A surface crowded with both acids and bases is a hard one to bind, because a charge that suits one side chain can repel its neighbor. The largely helical site considered here, on a formylmethanofuran dehydrogenase subunit E domain-containing protein from Thermoplasmata, mixed glutamates and lysines with leucines and a tryptophan. The binder, a nanobody, had to cover the greasy groups while matching the charges around them.

Target sequence: MLSEEEAKKFHGHLGPYLLLGYIAGKYAVDKLKPKNEFELKAMIKCPLKTPFSCAIDGLQCSSSCTFGKGNIKVEDGNDIEVEVGSGDKRIFFKVRKEVLKKLEELDMQEGIKWLRSLQVEEIYEIE

Starting nanobody: EVKLVESGGGLVQPGGSLRLSCAASGSSLDVLFTGWYRQTPGKQRDLVADIAISGRLFYGDSVKGRFTISRDNTKNTVYLQMNSLKPEDTAVYYCYGLYKDRGAYWGQGTQVTVSS

Structure prediction before any mutation:
């Protein structure tokens, strides 16, 4: 998995939506413990416009599920939903609505500081 | 450096009320968010209520209509009025603040116990 600094270099900047996707992918990797970069398959549903679509890049960086390998699927949606799986195991993430609303109140740097103060389960409903 | 101090926790019977206070120490605080999370043993912290800099209020679904958050900017203090308390409200309640150019800070927590 890429570090957050490597994800920043890939994407061009580190914003809260990049971090949202990165957090979900990192949590999934830590739980599923894939043996290689081909084992995981991901799906992300989000608005296909910036800033929301930046979560796609973050997810790719932490999960190693990438468009080029064909192991990530991207769908248009109204909020941010992520599914990561390995064989029979799956983790589903749905961003909590209050998180999205609170990010609207914050500039980019304060949004990052805020997300880092939370545990993953405070950011996402996780199944 | 910001320090948050909670007070007002305690033991209360079901249907009772408590008022939590949280005082923030520090000069010239620009508060972006301030409010309360709670945690039961073995679970993650959940949002109870907070106030954005805009004045917008956020409440967790389980406390809407029973809890009221307010703040006094002259005292750097946030309050949580908890009414119609239920056994499931039993938790450690943590004060929280996000401050411009300083980041996020958490209090040490105050125990609220709702039991007969």
């Amino acid at each position: 998995m890429l570090s957050e600094e490597e994800a920043k270099k890939f994407h061009g900047h580190l914003g809260p939506y990049l971090l949202l996707g990165y957090i979900a992918g990192k949590y999934a990797v830590d739980k599923l413990k894939p043996k290689n970069e081909f084992e995981l398959k991901a799906m992300i549903k989000c608005p296909l416009k910036t800033p929301f679509s930046c979560a796609i890049d973050g997810l790719q960086c932490s999960s190693s599920c990438t468009f080029g390998k064909g192991n990530i699927k991207v769908e248009d949606g109204n909020d941010i939903e992520v599914e990561v799986g390995s064989g029979d195991k799956r983790i589903f993430f749905k961003v909590r609505k209050e998180v999205l609303k609170k990010l609207e109140e914050l500039d980019m740097q304060e949004g990052i500081k805020w997300l880092r103060s939370l545990q993953v389960e405070e950011i996402y409903e996780i199944e | 450096e910001v320090k948050l101090v909670e007070s007002g926790g305690g033991l209360v019977q079901p249907g009772g009320s408590l008022r939590l206070s949280c005082a923030a120490s520090g000069s010239s605080l620009d508060v972006l968010f301030t409010g309360w999370y709670r945690q039961t043993p073995g679970k993650q912290r959940d949002l109870v209520a907070d106030i954005a800099i805009s004045g917008r209020l956020f409440y967790g679904d389980s406390v809407k209509g029973r809890f009221t958050i307010s703040r006094d900017n002259t005292k750097n203090t946030v309050y949580l009025q908890m009414n119609s308390l239920k056994p499931e409200d039993t938790a450690v309640y943590y004060c929280y603040g996000l401050y411009k150019d300083r980041g996020a800070y958490w209090g040490q927590g105050t125990q609220v116990t709702v039991s007969s």

All structures and effects here were computed by a predictive model and may differ from real binding. Numbering runs sequentially along each chain, without an antibody scheme. Every mutation was made in the nanobody, on the best design so far, called the parent.

The first mutant combined L to N at position 32 with G to P at position 103. L32, in CDR1, had rested against the target's L106 and E110, while G103, in CDR3, grazed its K113. With both in place, predicted engagement was worse than the parent's. The model could not place the mutant reliably; lost nonpolar contact or a stiffened loop could have been responsible.

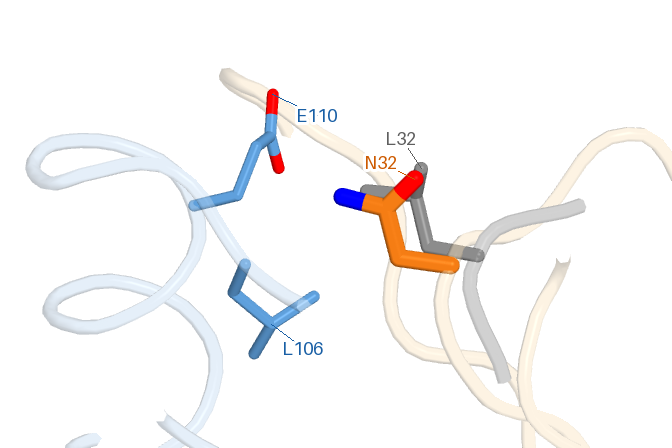
L to N at position 32, overlaid on the parent's pose near target L106 and E110, with the old side chain gray, the new orange and target residues blue. The close-ups each come from a single predicted structure, whose polar contacts are dashed; the text goes by what most predictions agree on, which may be fewer bonds.

G to L at position 103 was tried alone, at that same glancing contact with the target's K113. It weakened the predicted interaction and left the pose uncertain. Glycine permits backbone shapes that other residues resist, which CDR3 may have needed.

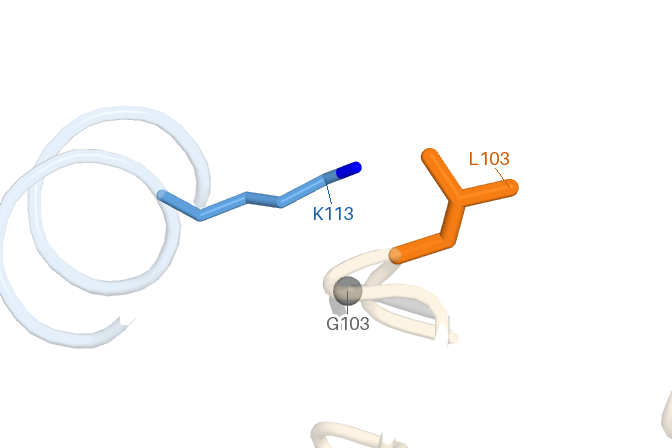
G to L at position 103, beside target K113.

Y to G at position 96 removed a CDR3 ring that lay against the target's W114 and hydrogen-bonded to it. The computed call was worse, with no dependable pose. Deleting the side chain probably left a gap beside the tryptophan.

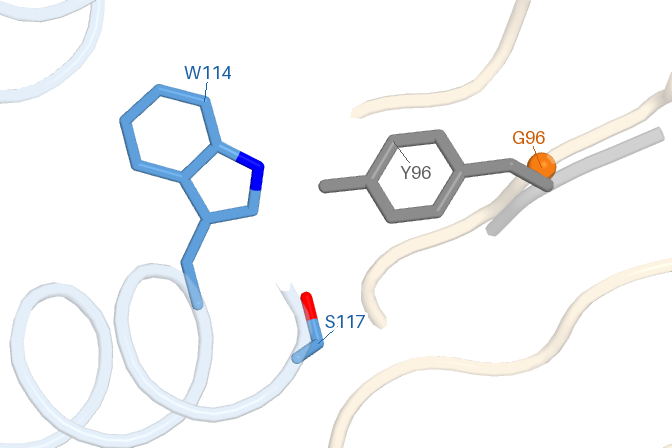
Y to G at position 96, near target W114 and S117.

F to S at position 58 came with Y to W at position 96. F58, in CDR2, had leaned on the target's K101 and K102, and Y96 on its W114. Once both were in the sequence, expected affinity was lower. No convincing complex emerged. Serine could hardly cover lysine's hydrocarbon stem as a ring did, though the bulkier tryptophan may also have interfered.

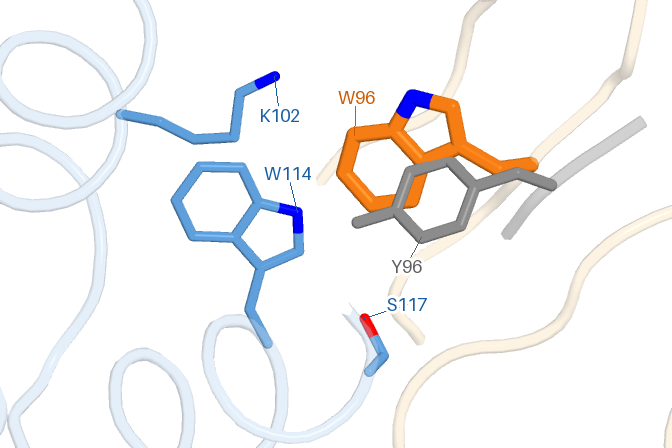
Y to W at position 96, near target K102, W114 and S117.

K to D at position 100 reversed a CDR3 charge that had only brushed the target's E110. Next to the parent, this mutant was predicted to bind better, and it became the new parent. D100 formed a salt bridge with the target's K113, suggesting that the nearby base mattered more here than the acid.

The pose also shifted. The binder's F33 and Y37 reached the target's W114, and its Q44 hydrogen-bonded to the target's R96. Meanwhile L32 left the target's L106 and E110, and F33 left E105, so the gain may have reflected the whole rearrangement.

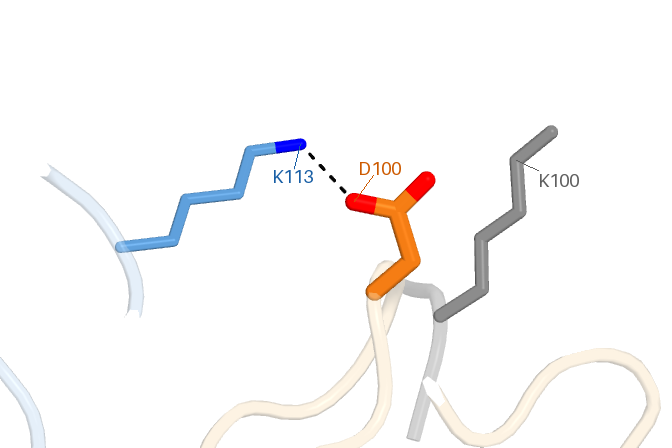
K to D at position 100 beside target K113, with the old binder overlaid on the new pose.

The next mutant paired F to L at position 33 with D to R at position 50. F33 had nestled among the target's K102, L106 and W114, and D50 had formed a salt bridge with K102. With these mutations, modelled engagement was far worse. The pose became unreliable, plausibly because a base now faced a base, a ring was gone, or both.

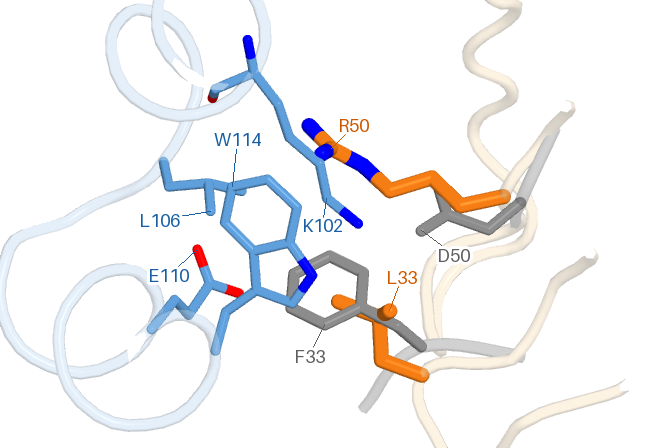
F to L at position 33 and D to R at position 50, overlaid on the parent's pose near target K102, L106, E110 and W114.

F to H at position 58 accompanied Y to F at position 96. In this parent, F58 touched the target's K102, while Y96 lay against its S117 and hydrogen-bonded to it. The pair greatly weakened the predicted interaction, and no firm pose remained. Both rings stayed aromatic, so the added polarity at 58 or the missing hydroxyl at 96 may have mattered.

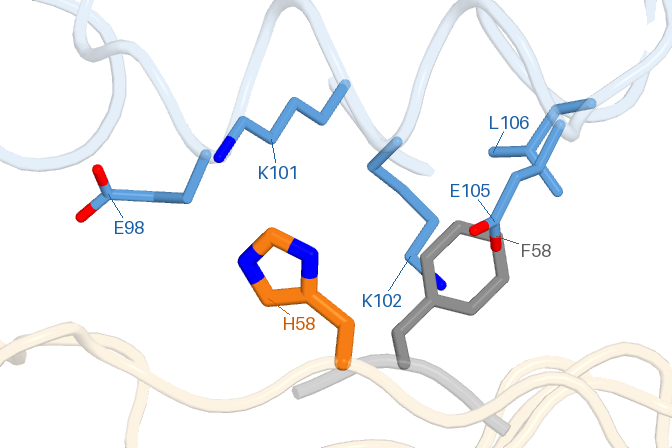
F to H at position 58, near target K101, K102, E105 and L106.

L to I at position 98 was combined with D to E at position 100. L98 had fitted against the target's K113, W114 and S117, and D100 paired with K113. The computed verdict was far worse, without a trustworthy pose. Charge and greasiness were preserved, which pointed to branching or side-chain length as the problem.

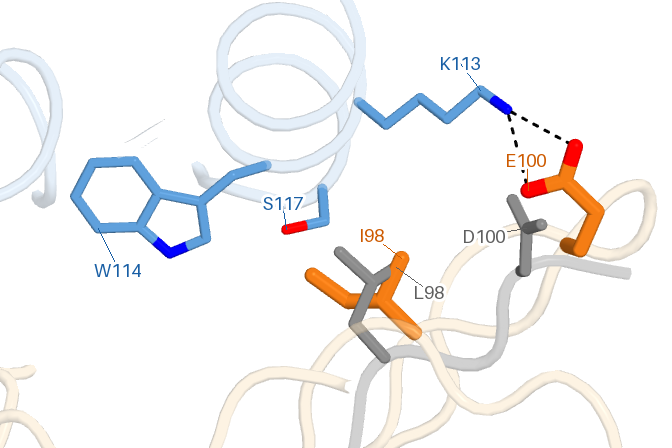
L to I at position 98 and D to E at position 100, near target K113, W114 and S117.

G to I at position 103 replaced a residue that no longer had a steady target contact. Expected affinity fell sharply, and the model could not settle on a complex. Contacts did not explain this, but a branched residue may have distorted CDR3.

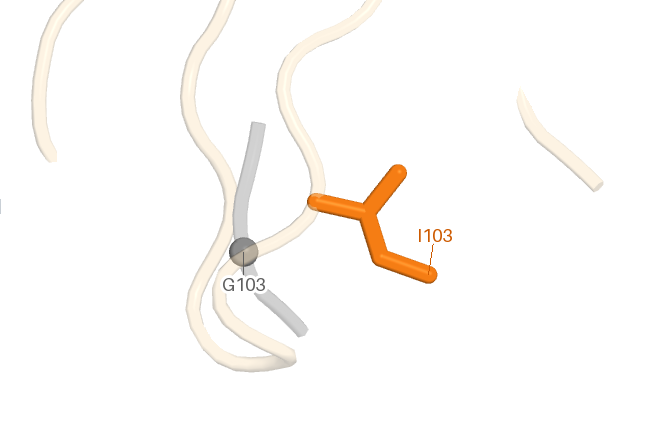
G to I at position 103, with no target residue close enough to draw.

F to Y at position 58 and A to I at position 104 enlarged residues touching the target's K102 and S117, respectively. Next to the parent, the mutant was predicted to bind far worse. Its placement was uncertain, and either addition might have crowded a close fit.

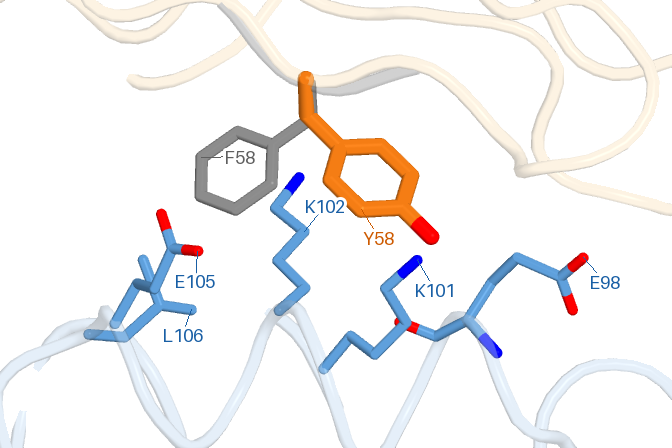
F to Y at position 58, overlaid on the parent's pose near target K101, K102, E105 and L106.

T to I at position 34 came with R to K at position 56. T34 had no lasting target contact, whereas R56 lay along the target's E105 and hydrogen-bonded to its backbone. With both in place, predicted engagement was better, and this mutant became the parent. K56 kept those contacts and added a salt bridge to E105, while I34 stayed clear of the target. The binder's F58 gained the target's L106, and its A104 lost S117. Lysine may have met the acid at a better distance, though an indirect effect of I34 could not be excluded.

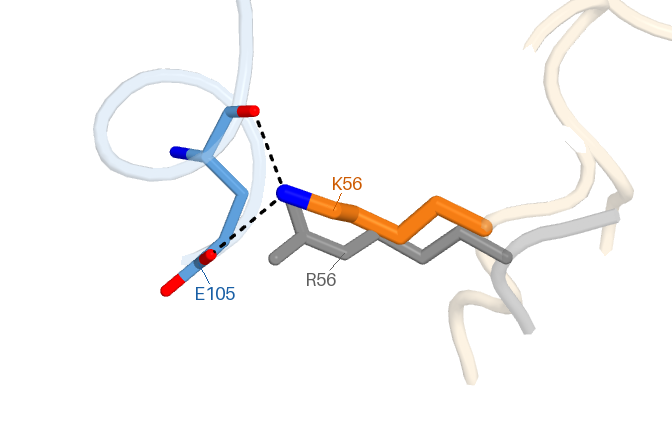
R to K at position 56, beside target E105.

V to F at position 31 was paired with G to I at position 103, neither of which had steadily touched the target. The mutations greatly weakened the modelled interaction. Neither new side chain found a partner, but the binder's L98 lost the target's K113, and its R102 approached the like-charged target R116. An altered CDR3 shape was one possible cause.

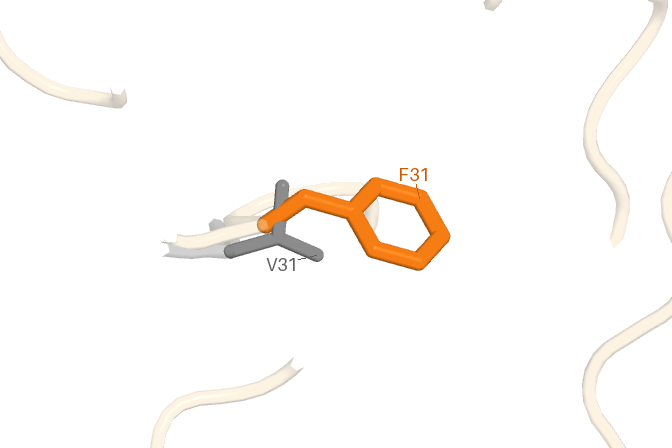
V to F at position 31, with no target residue close enough to draw.

L to S at position 29 accompanied I to S at position 53. L29 had made no stable target contact, and I53 only skimmed the target's E110. The computed call was better, and both mutations were carried forward. S29 remained off the interface and S53 still skimmed E110, so contacts did not explain the gain. Shedding exposed greasy groups may have helped.

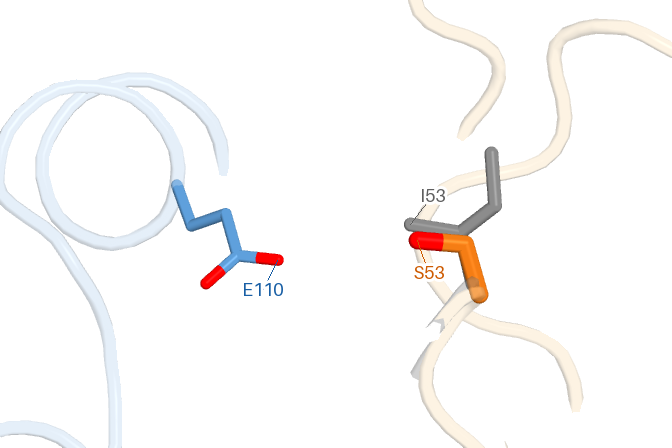
I to S at position 53, near target E110.

Y to R at position 96 and L to Y at position 98 replaced the hydrogen-bonding partner of the target's S117 and the leucine against its K113, W114 and S117. Once they were in, expected affinity was far lower. No reliable pose survived, perhaps because this patch could not accommodate the added charge or bulk.

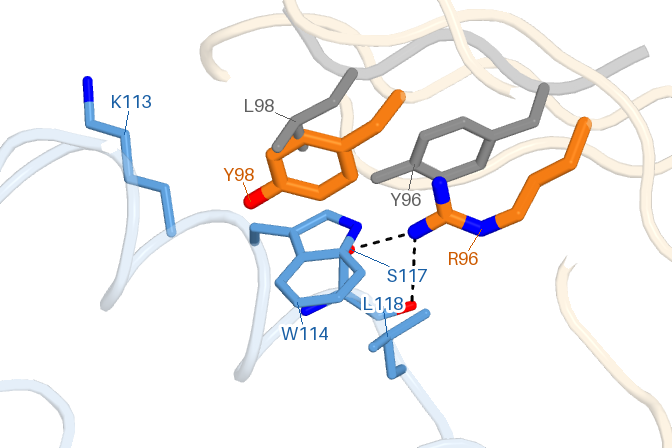
Y to R at position 96 and L to Y at position 98, near target K113, W114, S117 and L118.

F to M at position 33 came with D to W at position 50, altering the ring among the target's K102, L106 and W114 and the acid paired with K102. Next to the parent, predicted binding was far worse, and the pose was unresolved. Tryptophan could not supply the salt bridge, and flexible methionine may have filled the ring's space poorly.

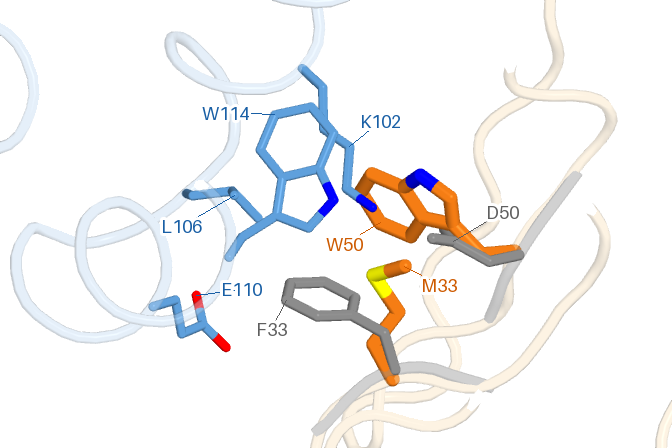
F to M at position 33 and D to W at position 50, overlaid on the parent's pose near target K102, L106, E110 and W114.

Y to E at position 96 was joined by D to E at position 100, changing the partners of the target's S117 and K113. With this pair, modelled engagement was far worse and no credible complex formed. A charge in place of the ring, or an overlong acid at 100, could have accounted for it.

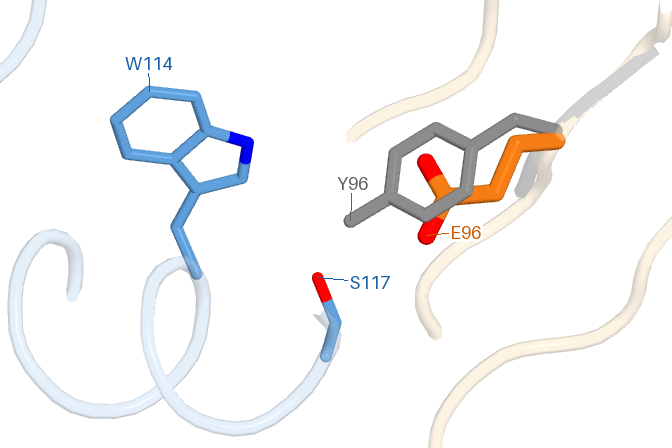
Y to E at position 96, near target W114 and S117.

A to R at position 52 came with D to K at position 100. A52 had lacked a steady target contact, while D100 bridged to the target's K113. Together the mutations severely weakened the predicted interaction and left the pose in doubt. Restoring lysine gave up the salt bridge, and the arginine added further positive charge to a binder facing several lysines.

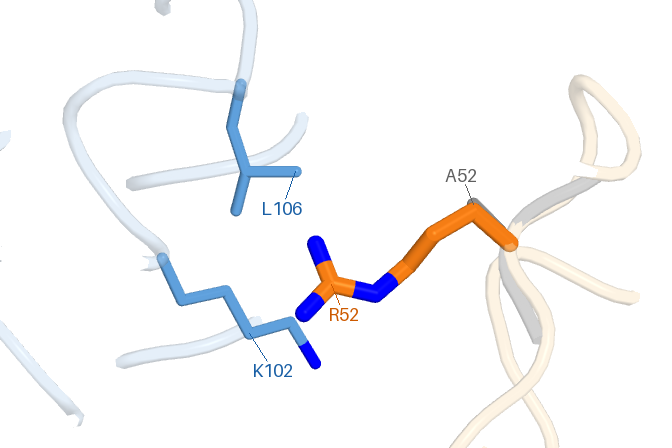
A to R at position 52, overlaid on the parent's pose near target K102 and L106.

Y to W at position 96 was combined with D to N at position 100, again changing the residues that met the target's S117 and K113. The computed verdict was far worse. W96 lay against the target's W114 instead of S117, and N100 held K113 through a neutral hydrogen bond. These contacts were apparently poor substitutes, although their effects could not be separated.

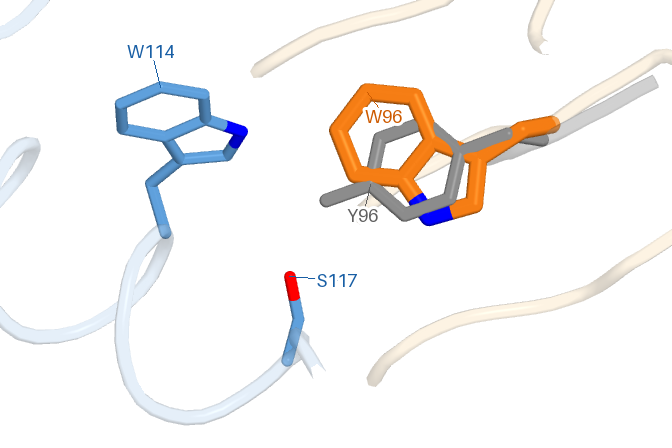
Y to W at position 96, near target W114 and S117.

The best design was therefore the parent carrying S29, I34, S53, K56 and D100. It was predicted to bind far better than the starting nanobody, with moderate confidence in the modelled interface.

Final nanobody: EVKLVESGGGLVQPGGSLRLSCAASGSSSDVLFIGWYRQTPGKQRDLVADIASSGKLFYGDSVKGRFTISRDNTKNTVYLQMNSLKPEDTAVYYCYGLYDDRGAYWGQGTQVTVSS

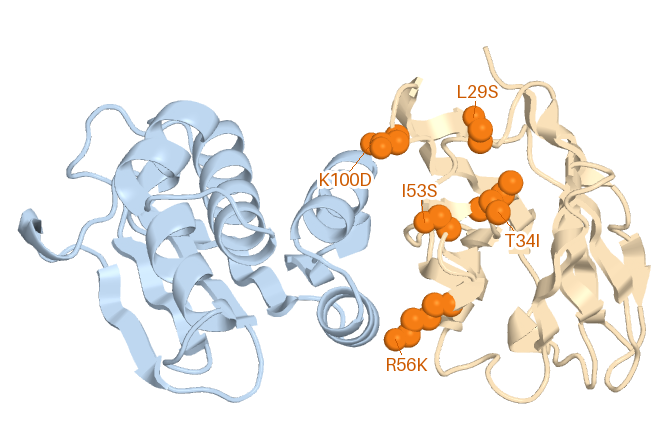
The final complex, with the target pale blue, the binder pale orange and side chains that differ from the start shown as orange spheres.

The predictions favored a closely fitted, largely nonpolar center. The binder's F33 and F58 covered the target's K102 and L106, while its F33, Y37 and L98 gathered around the target's W114. Tyrosine at binder position 96 offered both a ring and a hydrogen bond to the target's S117, with a small alanine at 104 alongside.

Around that center, they favored matched charges: short acids at binder positions 50 and 100 for the target's K102 and K113, and lysine at 56 for its E105. The framework's R45, D46 and D61 paired with the target's E122, R96 and K101, though these positions were never varied. Serines at 29 and 53 and isoleucine at 34 belonged to favored mutants without a clear contact role.

The changes to avoid, by these predictions, were replacing the glycine at 103, removing or lengthening the acids that met the target's lysines, and reshaping the residues at 33, 58, 96 and 98, even conservatively. Because most mutations came in pairs, the clearest individual evidence was for Y96, D100 and G103.